User: A phenylalanine sits on a helix at the centre of this site, on a cytosolic protein from Eubacteriales. My binder is a nanobody.

Target: MTHSSVGDFTYNPKTGAVSKMKGGGHGQANIEFLEANGLEYNIVKVYDNGVRIGNIPDHKVKAKRTGTNQSWFPESWSESDIAKAGAYIGNLLENVNAADGVTVFGNYNGVRVGVIRTNGRISTIFPDAASQP

Starting binder: DVQLVESGGGLVQPGGSLRLSCAASGFISSLYVMGWFRQAPGKEREFIGAIIVRFGVTFYAVSVKGRFTISRDNSKNTLYLQMNSLRPEDTAVYYCAATTGRAIRSSEDIDYWGQGTLVTVSS

Predicted structure:
Amino acid sequence: MTHSSVGDFTYNPKTGAVSKMKGGGHGQANIEFLEANGLEYNIVKVYDNGVRIGNIPDHKVKAKRTGTNQSWFPESWSESDIAKAGAYIGNLLENVNAADGVTVFGNYNGVRVGVIRTNGRISTIFPDAASQP
Amino acid sequence: DVQLVESGGGLVQPGGSLRLSCAASGFISSLYVMGWFRQAPGKEREFIGAIIVRFGVTFYAVSVKGRFTISRDNSKNTLYLQMNSLRPEDTAVYYCAATTGRAIRSSEDIDYWGQGTLVTVSS
């Protein structure tokens, strides 16, 4: 569950230093990886349930560099919690047949969670940045 | 406080392998990131790689990426460095390092150092 938790990064090929974030990265592991590697992140809002939203200036996706388009699960959520949320929401009867690339939603442990499939498998699990209970 | 004790250094032939261990003791619940540095004679300490303790996420300097692997045994509070395809330029004193802070890539970020273990790669 590395994509949705720690996220994906590019690396400088000469130095090996982490360069930019590519995607995913919705767990506390993402924030700790960013801190360990000296990459900036900004938490703009914390929802009452602990979901955090903000931005990552060194992101490859322009929309994620400012504003509130990056979301993080509550700090207490482990990679296992994220995986369980994704499995639960993605396999609800109303969601299980969703086409690749279609975002489906549901609630897990008080968090509104989005799930996206790629190649028929759950590929992205993230907290909804726009709406939380 | 935290104590770090390295072991496993020694003489190894080029192309060989060696595993270093770092036993951590004391107030280890405060540790955020652990890692390895090395220092060759006449050079500054060089970051090798690290592990984020809570999540097990690893990252490496380019000089060792693909050859060295960091792992941690939570039950023994021991950090490992598996070194494969060793080269003479890997000859150095290897230091276990740990921090309660956010970063680990510079020696200035480190709160706790081990005493080091010598690795010599020579025919």

Expert: Every structure and binding outcome here is computed, a judgement from a predicted interface rather than a measurement. Each design is built on and compared with the reference, the best so far, and only improvements carry forward.

User: Binder R102 rests against target E35 and shares a backbone hydrogen bond with A36. Does R102Q bind better or worse?

Expert: Far worse, by prediction. No reliable pose emerges. Losing a positive charge beside an acidic residue may be the cause.

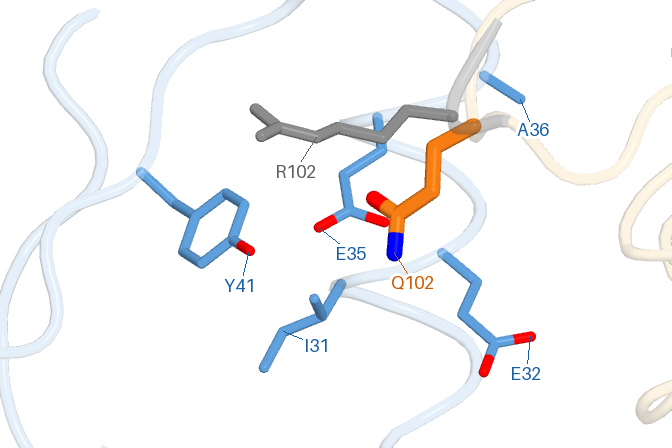
R102Q overlaid on the reference pose near target E32, E35 and A36, with the old side chain gray, the new orange and target residues blue. Here and below, any dashes link polar atoms that lie close in one sampled model; a bond that most other predictions lack is treated as absent in the text.

User: Binder V33 grazes target A36. Is V33I beneficial?

Expert: It is predicted to be inconsequential. Isoleucine sits more fully against A36, apparently adding too little to matter.

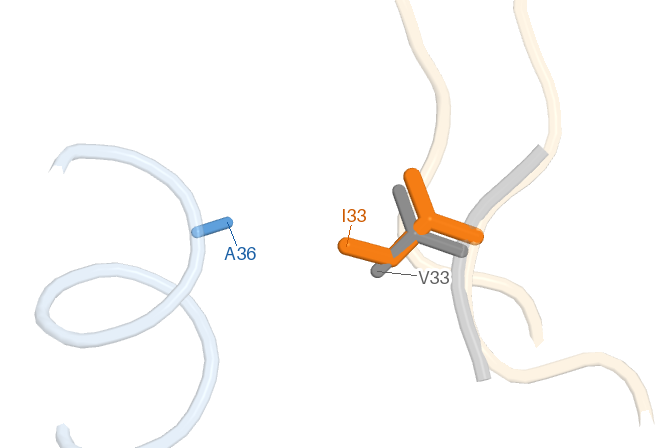
V33I beside target A36.

User: Binder F55 lies against target Q28, A29 and E32. Any benefit from F55Y?

Expert: None, it is a large predicted liability. The binder's placement becomes uncertain, perhaps because the added hydroxyl suits this patch poorly.

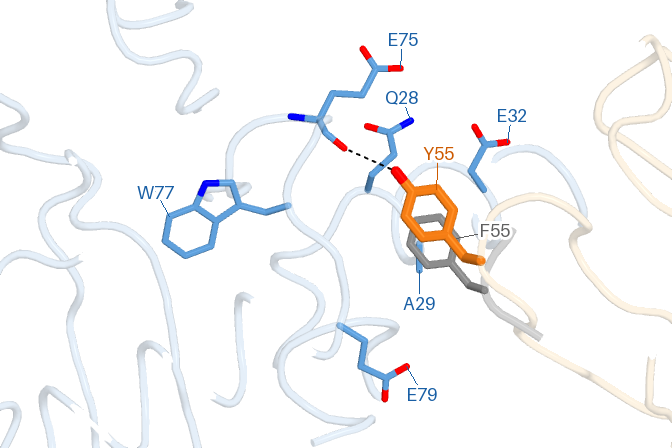
F55Y with target Q28, A29 and E32.

User: Will R102Y, at the binder's contact with target E35 and A36, strengthen engagement?

Expert: No, modelled engagement is far weaker, with no dependable pose. An aromatic ring apparently cannot replace a flexible, charged chain.

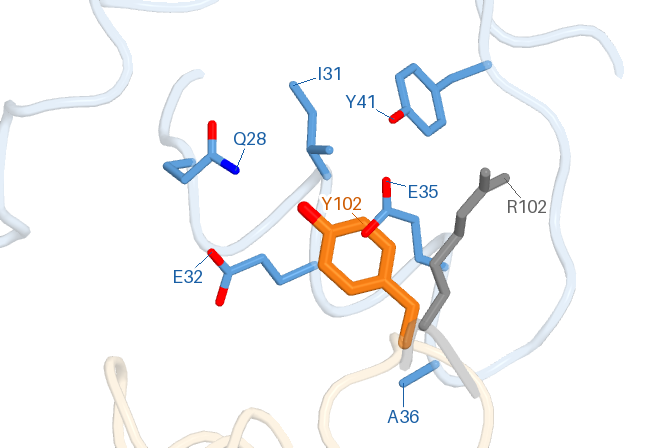
R102Y overlaid on the reference pose near target E32, E35 and A36.

User: Binder D111, in CDR3, has no stable target contact. What is expected of D111T?

Expert: Probably improved binding, so it joins the reference. Threonine makes no stable contact either, leaving the gain unexplained, though shedding negative charge might help against an acidic site.

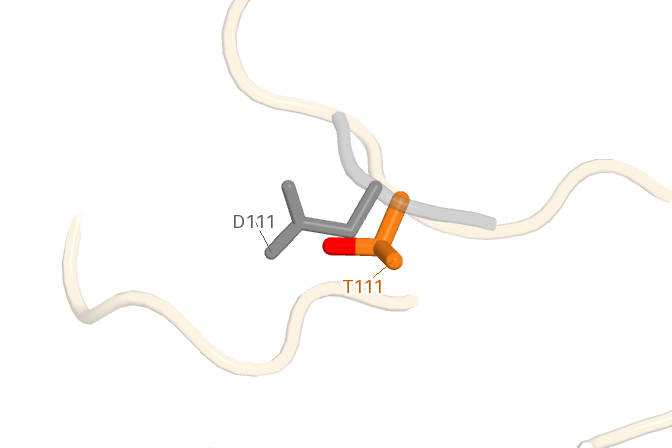
D111T, with no target residue close enough to draw.

User: Binder I104 only brushes target A36. Is I104F better or worse?

Expert: Better; predicted binding improves, and the reference becomes I104F/D111T. F104 forms a backbone hydrogen bond with target A36, so the ring may help indirectly by positioning the loop.

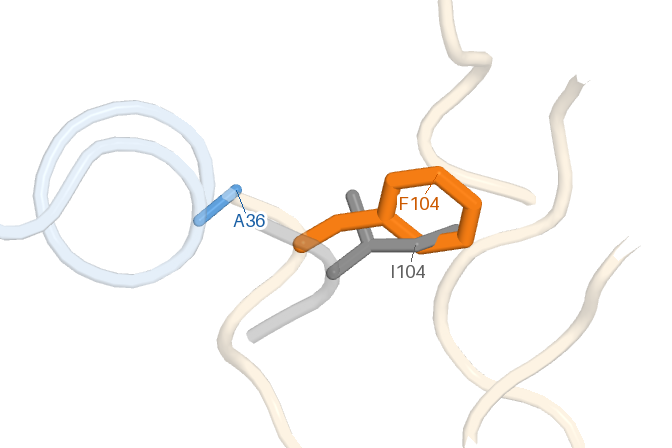
I104F beside target A36.

User: Binder F55 still covers target Q28, A29 and E32. Is F55Y beneficial on this reference?

Expert: No, it is predicted to be highly detrimental. Tyrosine keeps the same neighbours, so contacts don't explain the loss. Partly burying its hydroxyl may be costly.

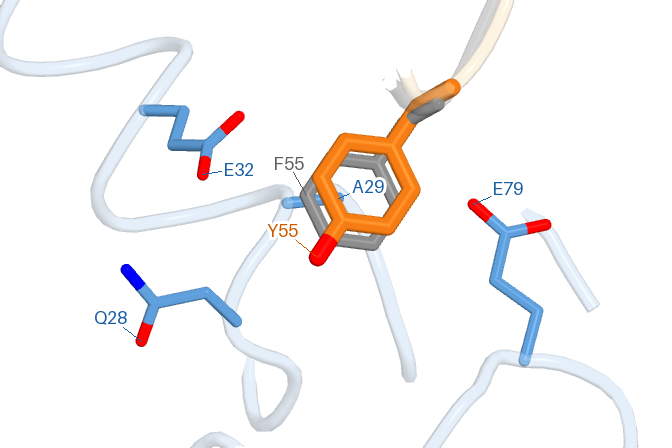
F55Y with target Q28, A29, E32 and E79.

User: Binder A103 lightly touches target E35 and A36. Any benefit from A103G?

Expert: None, it is a predicted liability. The light contacts persist, but glycine may loosen the loop between the binder's hydrogen-bonded positions 102 and 104.

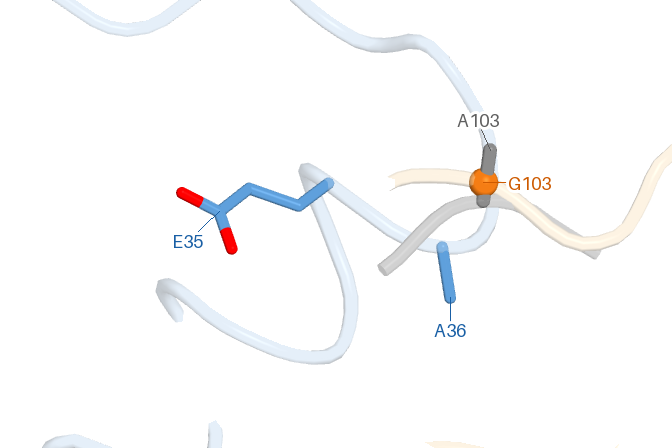
A103G beside target E35 and A36.

User: Binder F59 presses against target F33, the central phenylalanine, plus A36 and N37. Will F59Y engage more strongly?

Expert: No, less strongly in the prediction. Tyrosine meets the same residues, and its hydroxyl may give up water without compensation on this largely nonpolar patch.

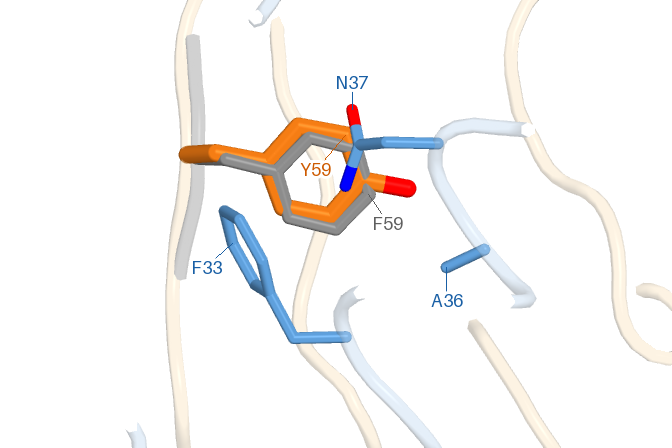
F59Y with target F33, A36 and N37.

User: In this reference, binder R102 forms salt bridges with target E32 and E35, alongside its backbone bond to A36. What is expected of R102P?

Expert: Probably greatly diminished binding, and no trustworthy pose appears. Proline removes the charge and the backbone NH and constrains the loop, any of which could contribute.

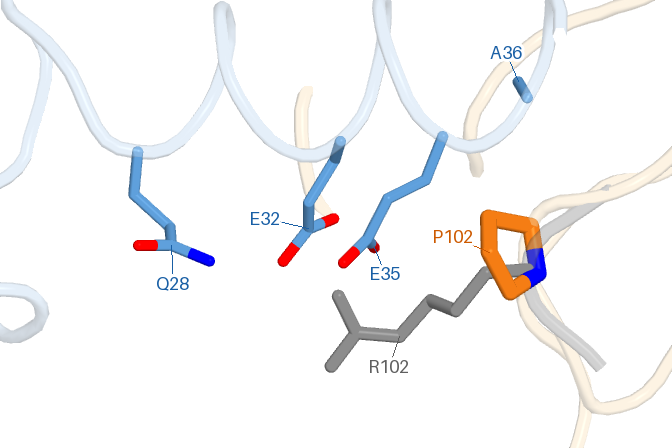
R102P overlaid on the reference pose near target E32, E35 and A36.

User: Does R102N, replacing that same salt-bridging arginine, bind better or worse?

Expert: Worse; predicted binding drops sharply and the pose is uncertain. Asparagine keeps an ordinary backbone, which points to lost charge and reach as the problem.

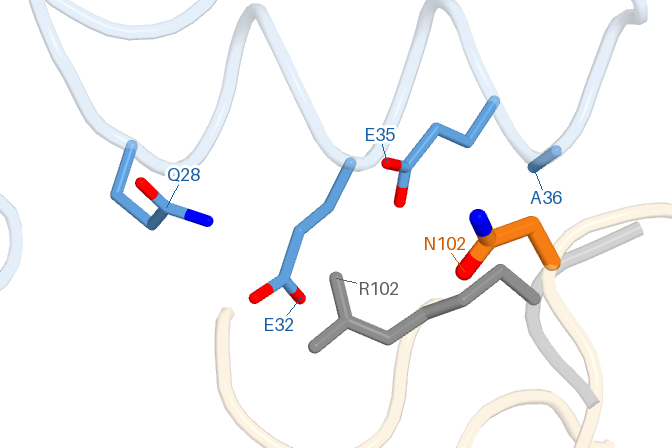
R102N overlaid on the reference pose near target E32, E35 and A36.

User: Binder R54 makes a salt bridge with target E32 and a hydrogen bond to the E75 backbone. Is R54N beneficial?

Expert: No, the computed effect is severely detrimental. The binder finds no convincing placement, plausibly because short, neutral asparagine cannot serve both partners.

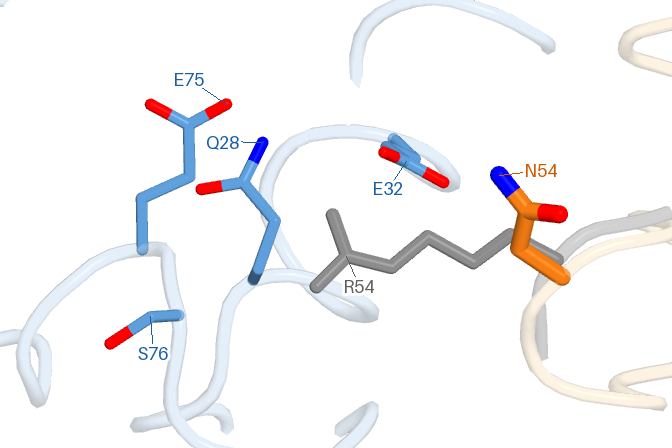
R54N with target Q28, E32, E75 and S76.

User: Any benefit from F55H, where the binder's ring meets target Q28, A29 and E32?

Expert: None, it is a major predicted liability. Histidine keeps those contacts and hydrogen-bonds to E32, but binder R54 loses its bond to target E75, and binder V62 leaves target T15. As with tyrosine, a more polar ring seems unsuitable.

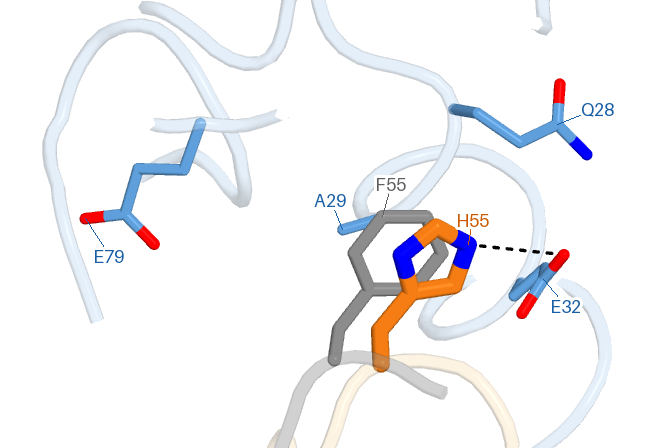
F55H with target Q28, A29 and E32.

User: Will A103V, where the binder skims target E35 and A36, strengthen engagement?

Expert: No, modelled engagement is about as strong, so alanine stays. Contact remains slight, suggesting valine fits without contributing.

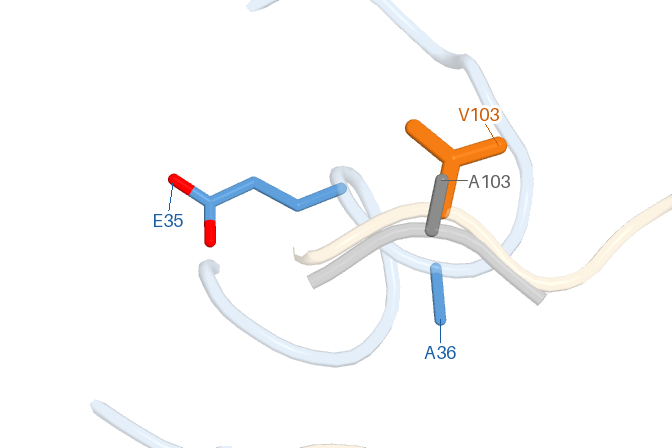
A103V beside target E35 and A36.

User: Binder Y32, in CDR1, has no lasting target contact. What is expected of Y32R?

Expert: Probably improved binding, and the substitution enters the reference. Arginine forms a salt bridge with target E35, likely putting an idle position to use against the acidic helix.

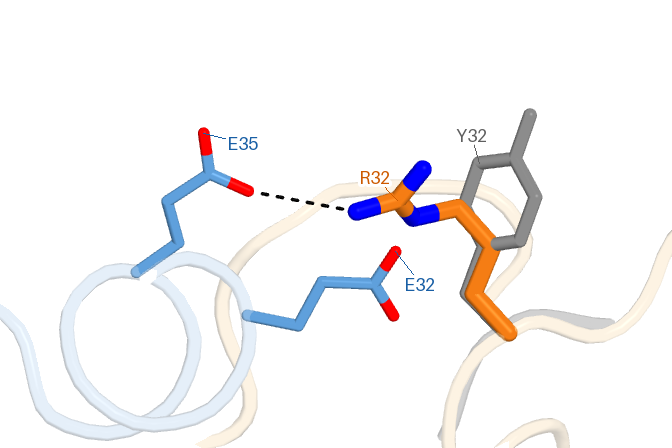
Y32R with target E32 and E35.

User: Binder R102 now packs and pairs its charge with target E35, keeping the backbone bond to A36. Is R102K better or worse?

Expert: Neither, predicted binding is about the same, and arginine stays. Lysine preserves all those interactions, supporting the inference that this position needs a long, positive side chain.

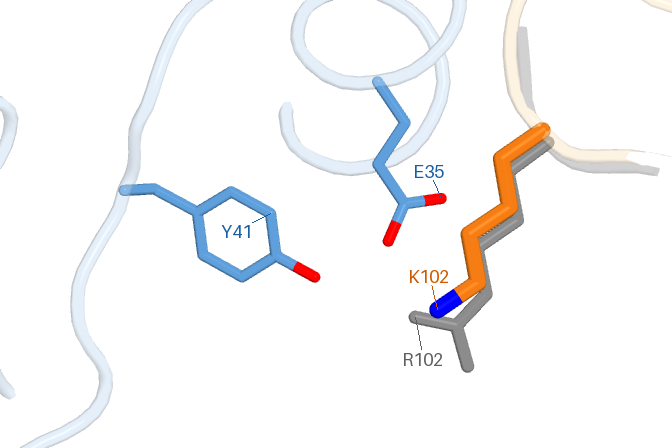
R102K with target E35 and Y41.

User: Binder A103 remains in marginal contact with target E35 and A36. Is A103Y beneficial?

Expert: No, it is predicted to be detrimental. Tyrosine leans on E35, but its bulk may disturb the loop. Together with glycine and valine, this suggests a small side chain fits best.

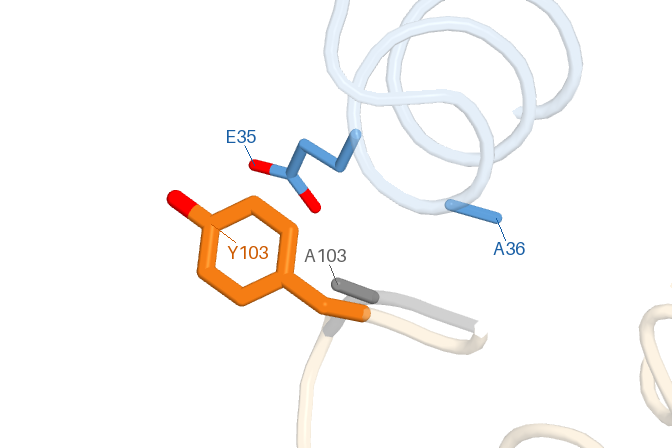
A103Y beside target E35 and A36.

User: Which design ranks best overall?

Expert: Y32R/I104F/D111T, which has a confidently modelled interface and is predicted to bind far better than the start.

Its sequence: DVQLVESGGGLVQPGGSLRLSCAASGFISSLRVMGWFRQAPGKEREFIGAIIVRFGVTFYAVSVKGRFTISRDNSKNTLYLQMNSLRPEDTAVYYCAATTGRAFRSSEDITYWGQGTLVTVSS

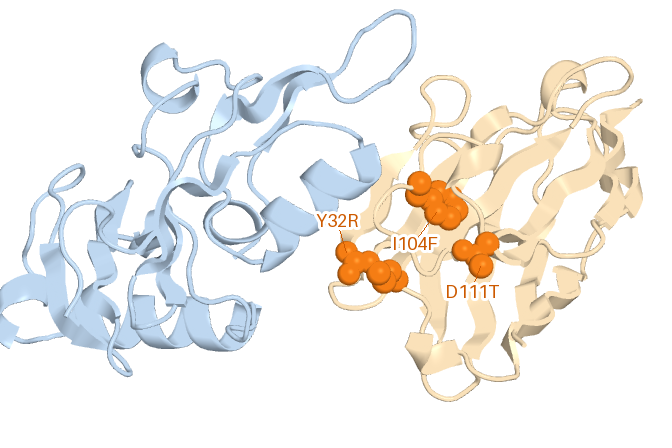
The whole final complex, with the target pale blue, the binder pale orange and the Y32R/I104F/D111T side chains as orange spheres.

User: What does this target want from a binder?

Expert: The predictions favor long, positive side chains facing its glutamates: arginine at binder position 32 and arginine or lysine at 102 for target E35, and arginine at binder 54 near target E32 and the E75 backbone.

They also favor nonpolar packing from CDR2, with binder F55 over target Q28, A29 and E32, and binder F59 over target F33, A36 and N37. Binder I52, V57, V62 and R105 make contacts too, but no substitution tests them. In CDR3, they prefer phenylalanine at 104, whose backbone bonds to target A36, alanine or valine at 103, and threonine over aspartate at 111.

On the binder, they argue against neutral replacements at 102, asparagine at 54, more polar rings at 55 and 59, and either glycine or a bulky ring at 103.